# Fitting a minibinder to a Sphingomonadaceae ester cyclase

A tryptophan, its broad indole ring mounted on a β-strand, is the most distinctive residue at the site considered here. The target is an ester cyclase from Sphingomonadaceae, and the binder is a helical miniprotein of 64 residues.

Target sequence: MSDLESIYRRYLAQCNERKFDELGEFMHDQLQLNGKAISRAGFADRLHSLIDAVPDFRWDLIDLVSSGCKLAVRNRTSGTPRTQWQGVEPNGNSVAVTELVFYTYRDGKIAEIWVLFDLAAIRAQLS

Starting binder: MTVEELLEEAERLLAKLAGPGFARLAVELMRRMPPEEIREMVEFLRSNAEEEELGDPDGDDSNS

A model of the two together, with the target as the first chain:
């Protein structure tokens, strides 16, 4: 298991435990999210908003590959939206979709994140 | 399209978005996915490339 893999598994466990205000071990104060600057606090706010909309949301790690300071991850994400999420109204159904996430680490902490998820699959499952 | 053609397109789209190093790693991961999931992900990448940059999840409502 690579150092980044073990670090990521601990990070993901913290996310599943909703410890979003305790991510300083894993990410810089300032980082890039999908090409835009964001603070760690701002990123945590996004995660809180996600859980507000989808209280039972969870990330399940399926696969990952790493090269140098970069990590690519495939997660199964799932939950039951309770309010509008990703522009889609809830209908009582659960969703489960693939998420691809790509990280650049700098000095052992996340500096850059790109998140891709299958919005069409979310819409289909909630229709 | 074949799986290889889909992966080549994904690499091109991802390289434009986030650079070739990111794209190669992403495709390495995508190759491990079932073919149907690869197709769905490429369709997603095409859609996002046509509208706005990937990674503004709160702003994707402009797509509706």
């Amino acid at each position: 298991m690579s150092d980044l893999e073990s670090i990521y598994r601990r990070y993901l466990a913290q996310c599943n435990e909703r410890k979003f205000d305790e991510l300083g071990e894993f990410m810089h104060d300032q980082l890039q999210l999908n090409g835009k600057a964001i603070s760690r606090a701002g990123f945590a706010d996004r995660l809180h908003s996600l859980i507000d909309a989808v209280p039972d949301f969870r990330w399940d790690l399926i696969d990952l590959v790493s090269s140098g300071c970069k990590l690519a991850v495939r997660n199964r994400t799932s939950g039951t939206p309770r309010t509008q999420w990703q522009g889609v109204e809830p209908n009582g159904n659960s969703v489960a979709v693939t998420e691809l996430v790509f990280y650049t680490y700098r000095d052992g902490k996340i500096a850059e994140i790109w998140v891709l998820f299958d919005l069409a699959a979310i819409r289909a499952q909630l229709s | 399209m074949t799986v290889e053609e889909l992966l080549e397109e994904a690499e091109r789209l991802l390289a434009k978005l986030a650079g070739p190093g990111f794209a190669r790693l992403a495709v390495e991961l995508m190759r491990r996915m079932p073919p149907e999931e690869i197709r769905e992900m490429v369709e997603f990448l095409r859609s996002n490339a046509e509208e706005e940059e990937l990674g503004d999840p709160d702003g994707d409502d402009s797509n509706s």

That tryptophan is target W114. All structures and outcomes below come from computational prediction and may differ from what an experiment would find. Every substitution is in the binder and is made on the current lead, the best design so far. The starting design has no reliably modelled position on the target.

## The binder's tail and central helices

The predicted verdict on S64->V, at the C-terminus, is unchanged binding. Neither the polar serine nor the greasy valine gives a settled complex, and serine stays.

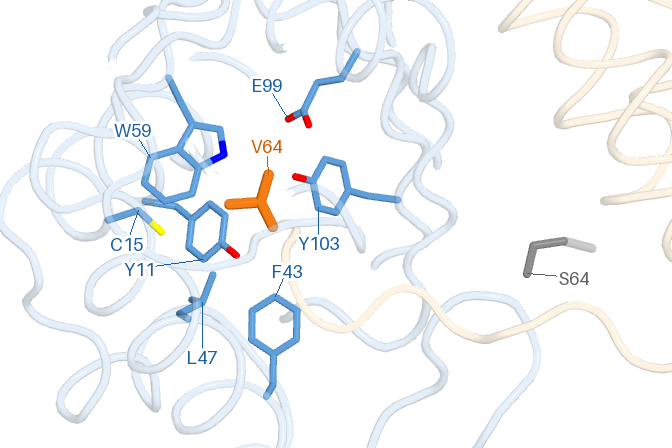
S64->V near target W59 and Y103, with the old side chain gray, the new one orange and target residues blue. These views use one predicted model apiece and draw its polar contacts as dashes; the text follows the consensus of the predictions, so the two can differ.

Applied together, L54->P in helix 3, D61->I in helix 4 and N63->D in the terminal loop are predicted to be neutral. The placement remains uncertain, and none is kept.

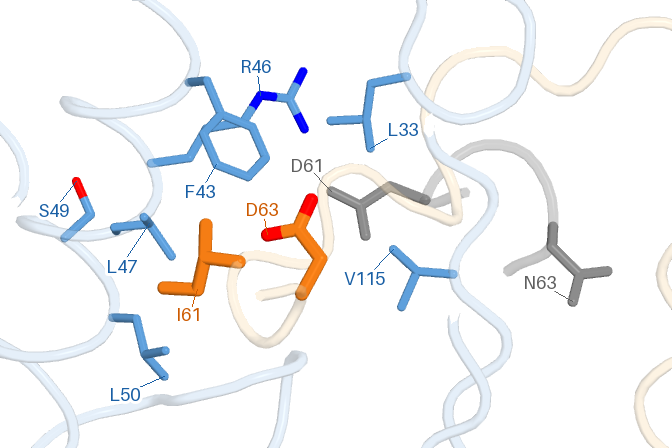
N63->D and D61->I with target F43, R46 and L50.

The variant with M30->R in helix 2 and E37->I in helix 3 is seemingly a weaker binder in the model. With no dependable complex, contacts cannot explain why. Both are dropped.

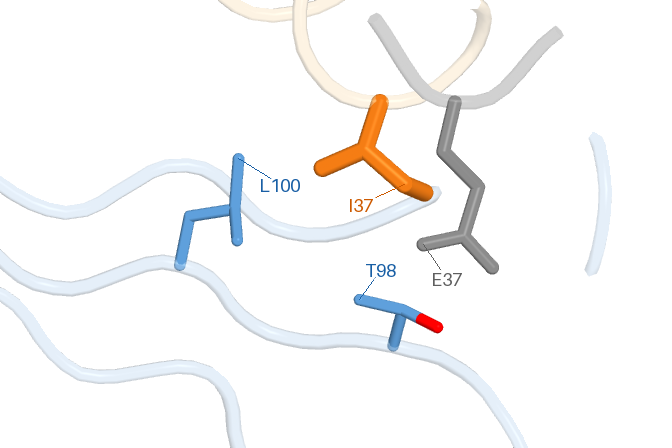
E37->I with target T98 and L100.

With A26->V in helix 2, M33->Y in the following loop and L45->E in helix 3, predicted affinity decreases. Docking is again too uncertain to suggest a cause, and the starting design stands.

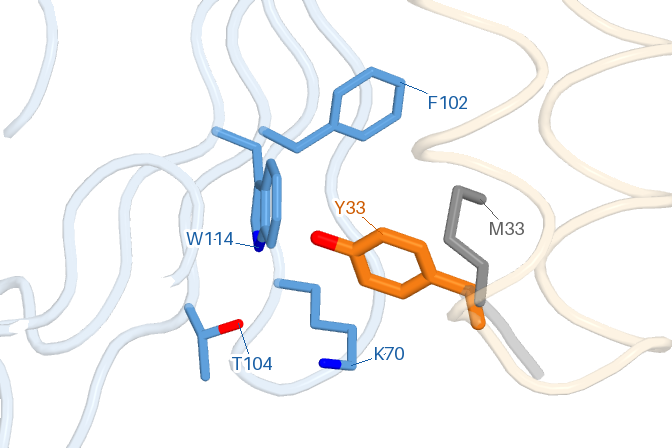
M33->Y with target K70, F102 and W114.

Put simply, D56->E is expected to leave the binder sticking just as before. The longer acid in this loop finds no consistent partner and is not kept.

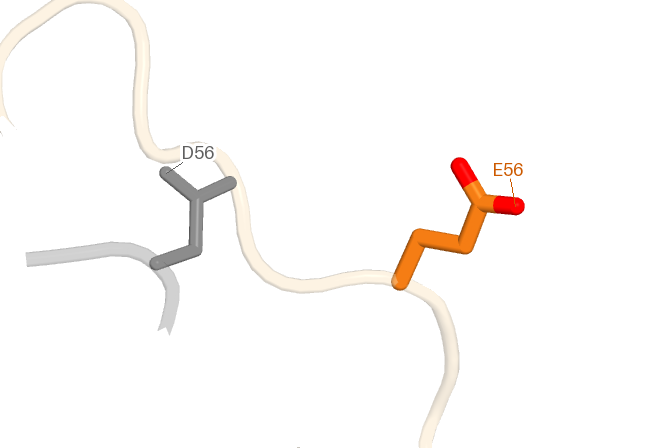
D56->E, with no target residue near enough to draw.

## Helix 2 and the target's strands

Against the current lead, the variant with G21->E and D58->N is predicted to bind tighter. A defined interface appears, with binder E21, in helix 2, against target K70, while N58, in helix 4, makes no lasting contact. Glutamate complements lysine and favors a helix more than glycine does, so it is the likelier cause, though neither substitution is tested alone. Both carry forward.

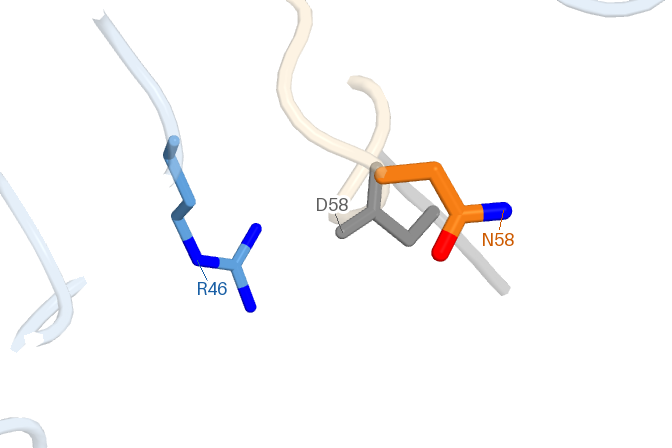
D58->N with target R46.

The computed verdict on L25->M, in helix 2, is improved binding. Leucine lies against target V65, S66, K70, L71 and A72, and methionine also reaches S67. Its flexible chain may follow this strand surface better. Binder F22 gains target Y103, although binder L29 loses target R74. M25 joins the current lead.

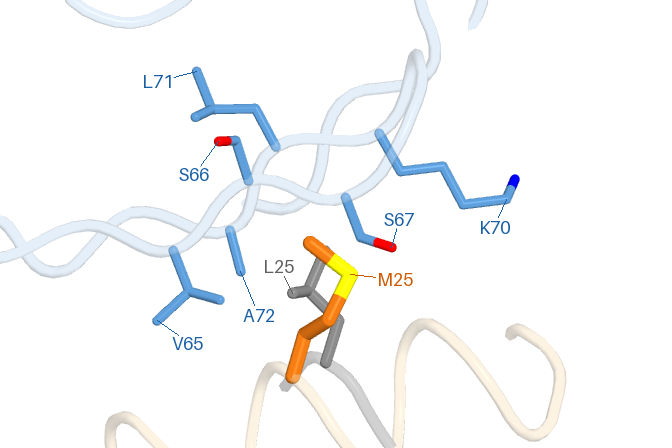
L25->M with target V65, S67, K70 and A72.

Together, L13->I in helix 1 and D61->E are predicted to be neutral. Position 13 has no regular target contact with either side chain, and position 61 trades target L50 for a graze of Q86. Neither is kept.

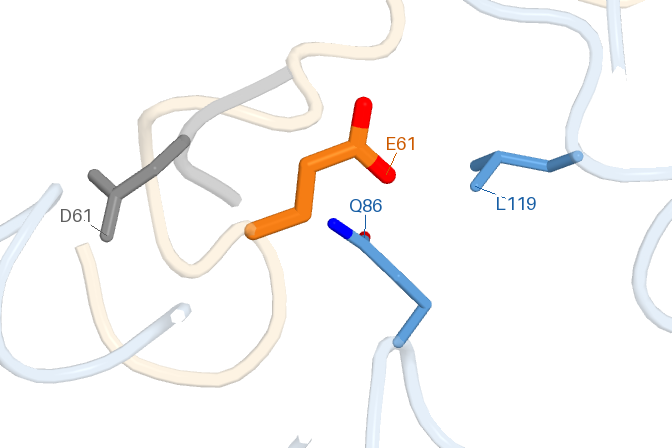
D61->E with target Q86 and L119.

The variant with L29->F, G59->E and D60->S is modelled as a far weaker binder, and its placement becomes unreliable. Binder L29, in helix 2, nestles against target D63, L64, V65, A72 and V73, whereas G59 and D60 only brush target R46 and Q86, respectively. A rigid ring may crowd that snug site, but the other substitutions could contribute. All are discarded.

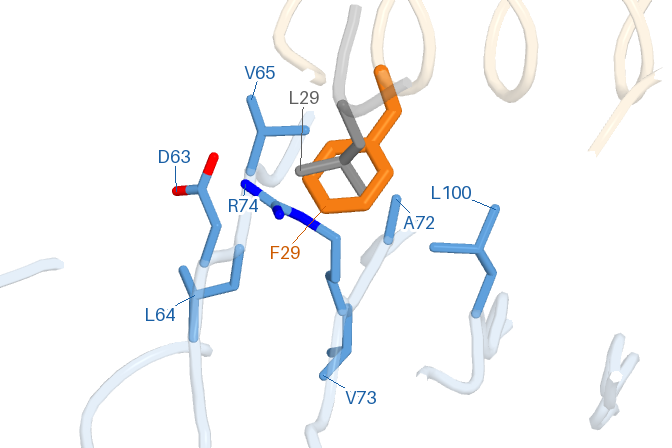
L29->F with target D63, V65, A72 and V73.

With R32->I, predicted affinity falls sharply. This helix 2 arginine rests against target D63 and forms a salt bridge with it. Isoleucine cannot pair with the acid, and the complex loses its defined arrangement, suggesting that the charge pair anchors the helix. R32 stays.

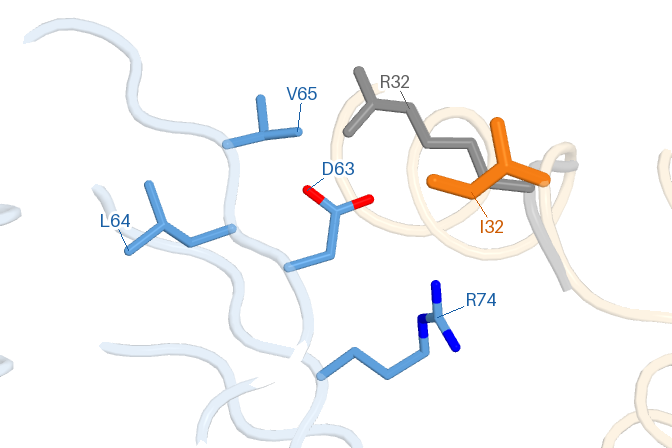
R32->I with target D63, V65 and R74.

In short, R32->E, G55->F and D60->I are expected to make the binder stick much less tightly. No settled complex remains. Glutamate would repel target D63, consistent with a need for positive charge here. Bulk at G55, which skims target N34, V115 and L116, or the change at D60 may also matter. None is retained.

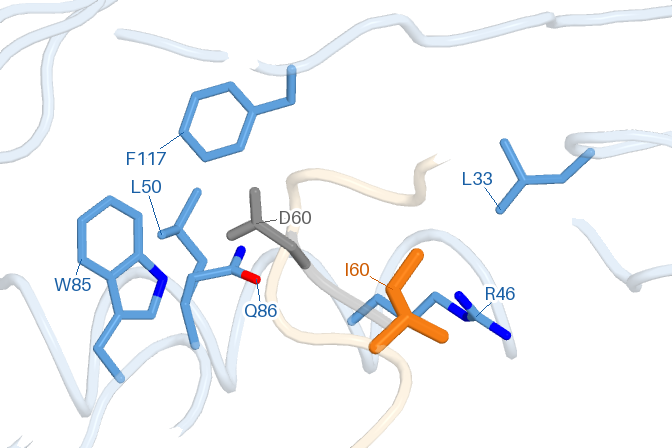
D60->I with target R46, W85 and F117.

## The terminal loop and the aromatic patch

The N63->S variant and the current lead are predicted to bind about equally. Asparagine lies against target L33, F43 and V115, while the smaller serine only grazes V115 and F117. Those contacts apparently contribute little, and N63 stays.

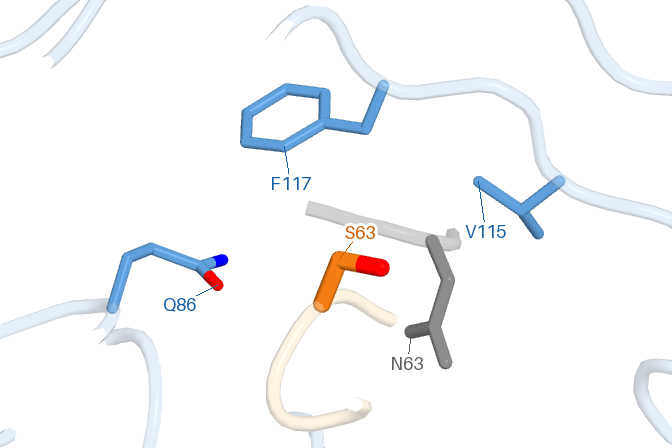
N63->S with target V115 and F117.

The predicted verdict on L29->M with S62->I is improved binding. Methionine keeps leucine's neighbours and adds target R74, plausibly because it is longer and can bend. In the terminal loop, position 62 moves from target F117 to L50 and W85, suitable company for isoleucine.

Binder L17, A18 and F44 also gain target L116, F102 and D118, respectively. Binder M30 leaves target L100, R32 loses its packing against target D63, and E37 loses a hydrogen bond to target T98. Credit cannot be divided, and both substitutions carry forward.

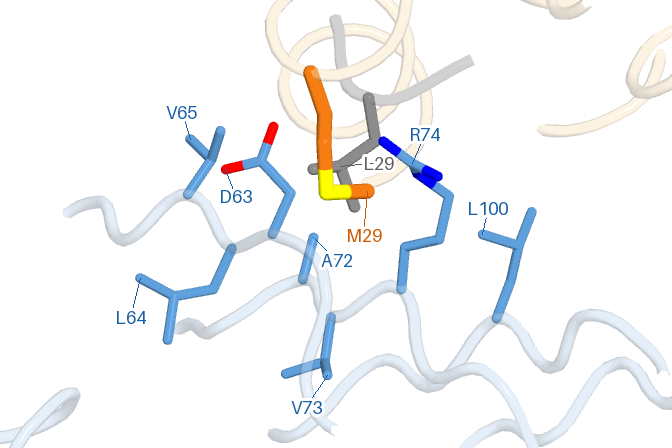
L29->M with target V65, A72 and R74.

Applied together, A18->V, M25->L and N63->L are predicted to be highly beneficial. In helix 1, valine keeps alanine's contacts with target F102 and W114 and adds L116, perhaps filling this hydrophobic patch better. Restored L25 touches only target V65, S67 and K70, and position 63 gives up target E99 and F117 to brush V115.

Binder N48 gains a hydrogen bond to the backbone of target F117, while L17 loses target W114 and D60 loses a salt bridge to target R46. V18 is an appealing explanation but is never tested alone, and this result does not show that leucine beats methionine at 25. All three enter the current lead.

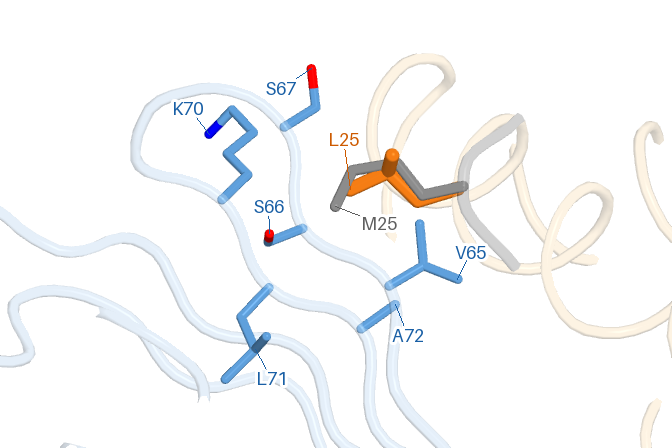
M25->L with target V65, S67 and K70.

## Helix 3 and the tail

The variant with F44->I, P57->R and S64->V seems no different as a binder in the model. In helix 3, the smaller isoleucine keeps target D118 and finds T98 but loses L100, L116 and F117. Position 57 stays free of steady contacts. V64 lies against target F43 and L47, and its backbone hydrogen bond shifts from target Y103 to W59. Binder L25 regains target L71 and A72. Gains may offset losses, and nothing is kept.

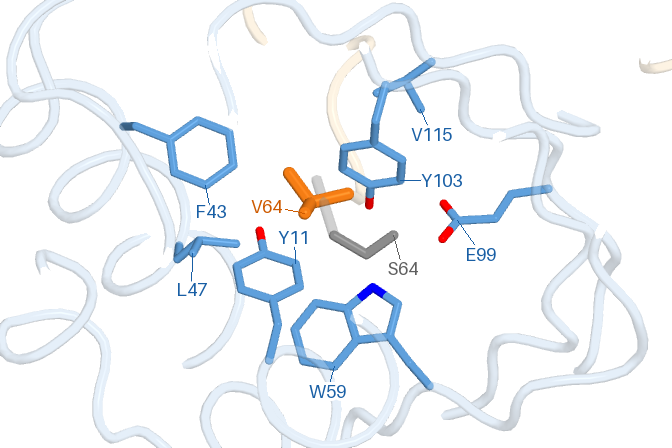
S64->V with target F43, L47 and W59.

With D60->G and D61->E, predicted affinity is maintained. Both helix 4 positions make only glancing contacts before and after, around target R46 and Q86. Binder N58 gains a hydrogen bond to the backbone of target V115 without evident benefit. The current lead stands.

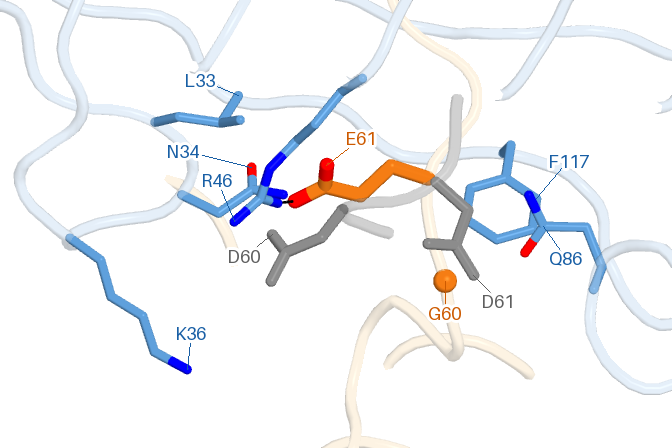
D60->G and D61->E with target R46, Q86 and F117.

Put simply, F44->I with S64->V is expected to leave the binder holding on as before. I44 again touches only target T98 and D118. V64 retains serine's contact with target W59 but not the backbone bond to Y103. Neither the ring nor that bond appears essential, though neither substitution is adopted.

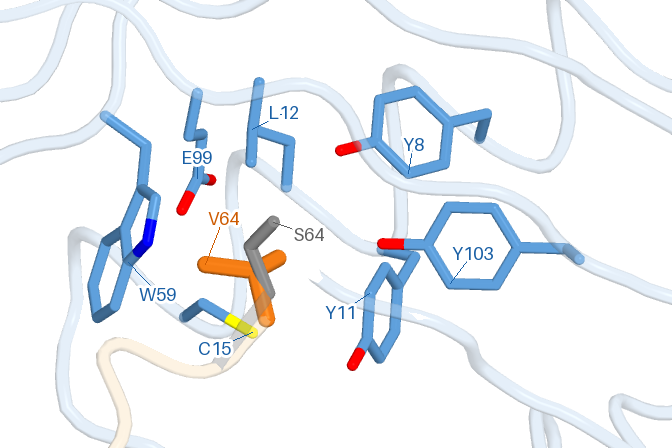
S64->V with target W59 and Y103.

Set against the current lead, P57->R with D61->E is predicted to bind the same. Position 57 still has no steady partner, and either acid at 61 merely skims target Q86. Neither is kept.

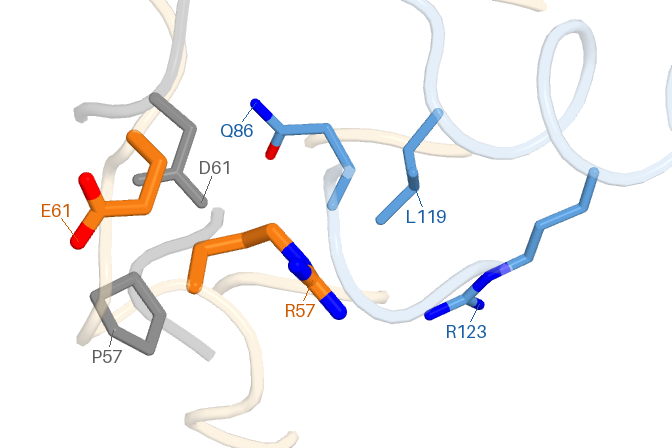
D61->E and P57->R with target Q86 and R123.

The computed verdict on M41->P is greatly reduced binding. Methionine in helix 3 rests on target L100, a contact that proline loses. Proline also lacks the amide hydrogen needed for helical bonding and may distort the helix. A new contact between binder D61 and target F117 does not compensate, and M41 stays.

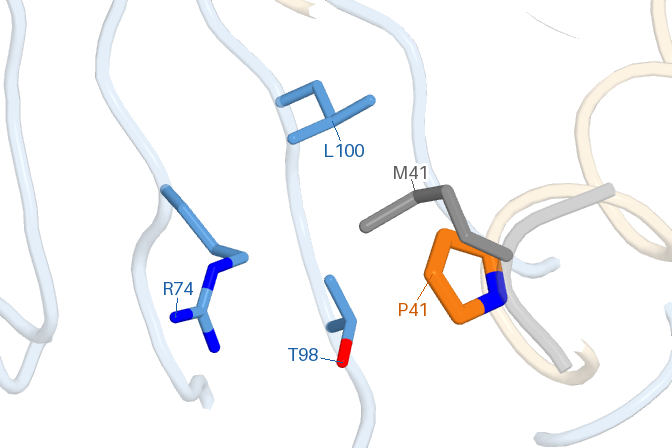
M41->P with target R74, T98 and L100.

## The whole interface

The best design carries A18->V, G21->E, L29->M, D58->N, S62->I and N63->L. It has a confidently modelled interface and is predicted to bind far better than the start.

Final binder: MTVEELLEEAERLLAKLVGPEFARLAVEMMRRMPPEEIREMVEFLRSNAEEEELGDPNGDDILS

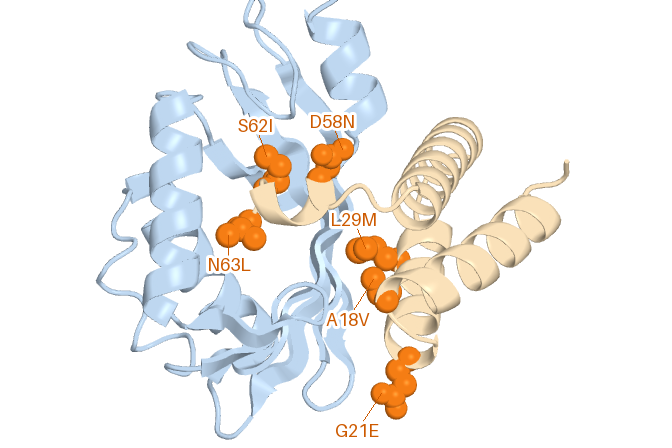
The final complex, with the target pale blue, the binder pale orange and side chains that differ from the start as orange spheres.

The predictions favor hydrophobic cover across the target's strands. Binder L14, L17, V18, F22 and A26 share the patch formed by target F102, W114 and L116. Position 25 takes leucine or methionine beside target V65, a flexible methionine at 29 reaches from V65 to R74, and binder M41 and F44 cover target L100.

Around this core, the models favor complementary charges. Binder R32 pairs with target D63, the pairing best supported by the variants, while binder E21, E37 and E51 pair with target K70, R74 and R123, respectively. Binder N48 adds a hydrogen bond to the backbone of target F117.

The predictions argue against losing the positive charge at binder position 32, placing proline at 41 and, less certainly, putting an aromatic ring at 29. Substitutions at binder positions 57, 61 and 64 offer little predicted gain.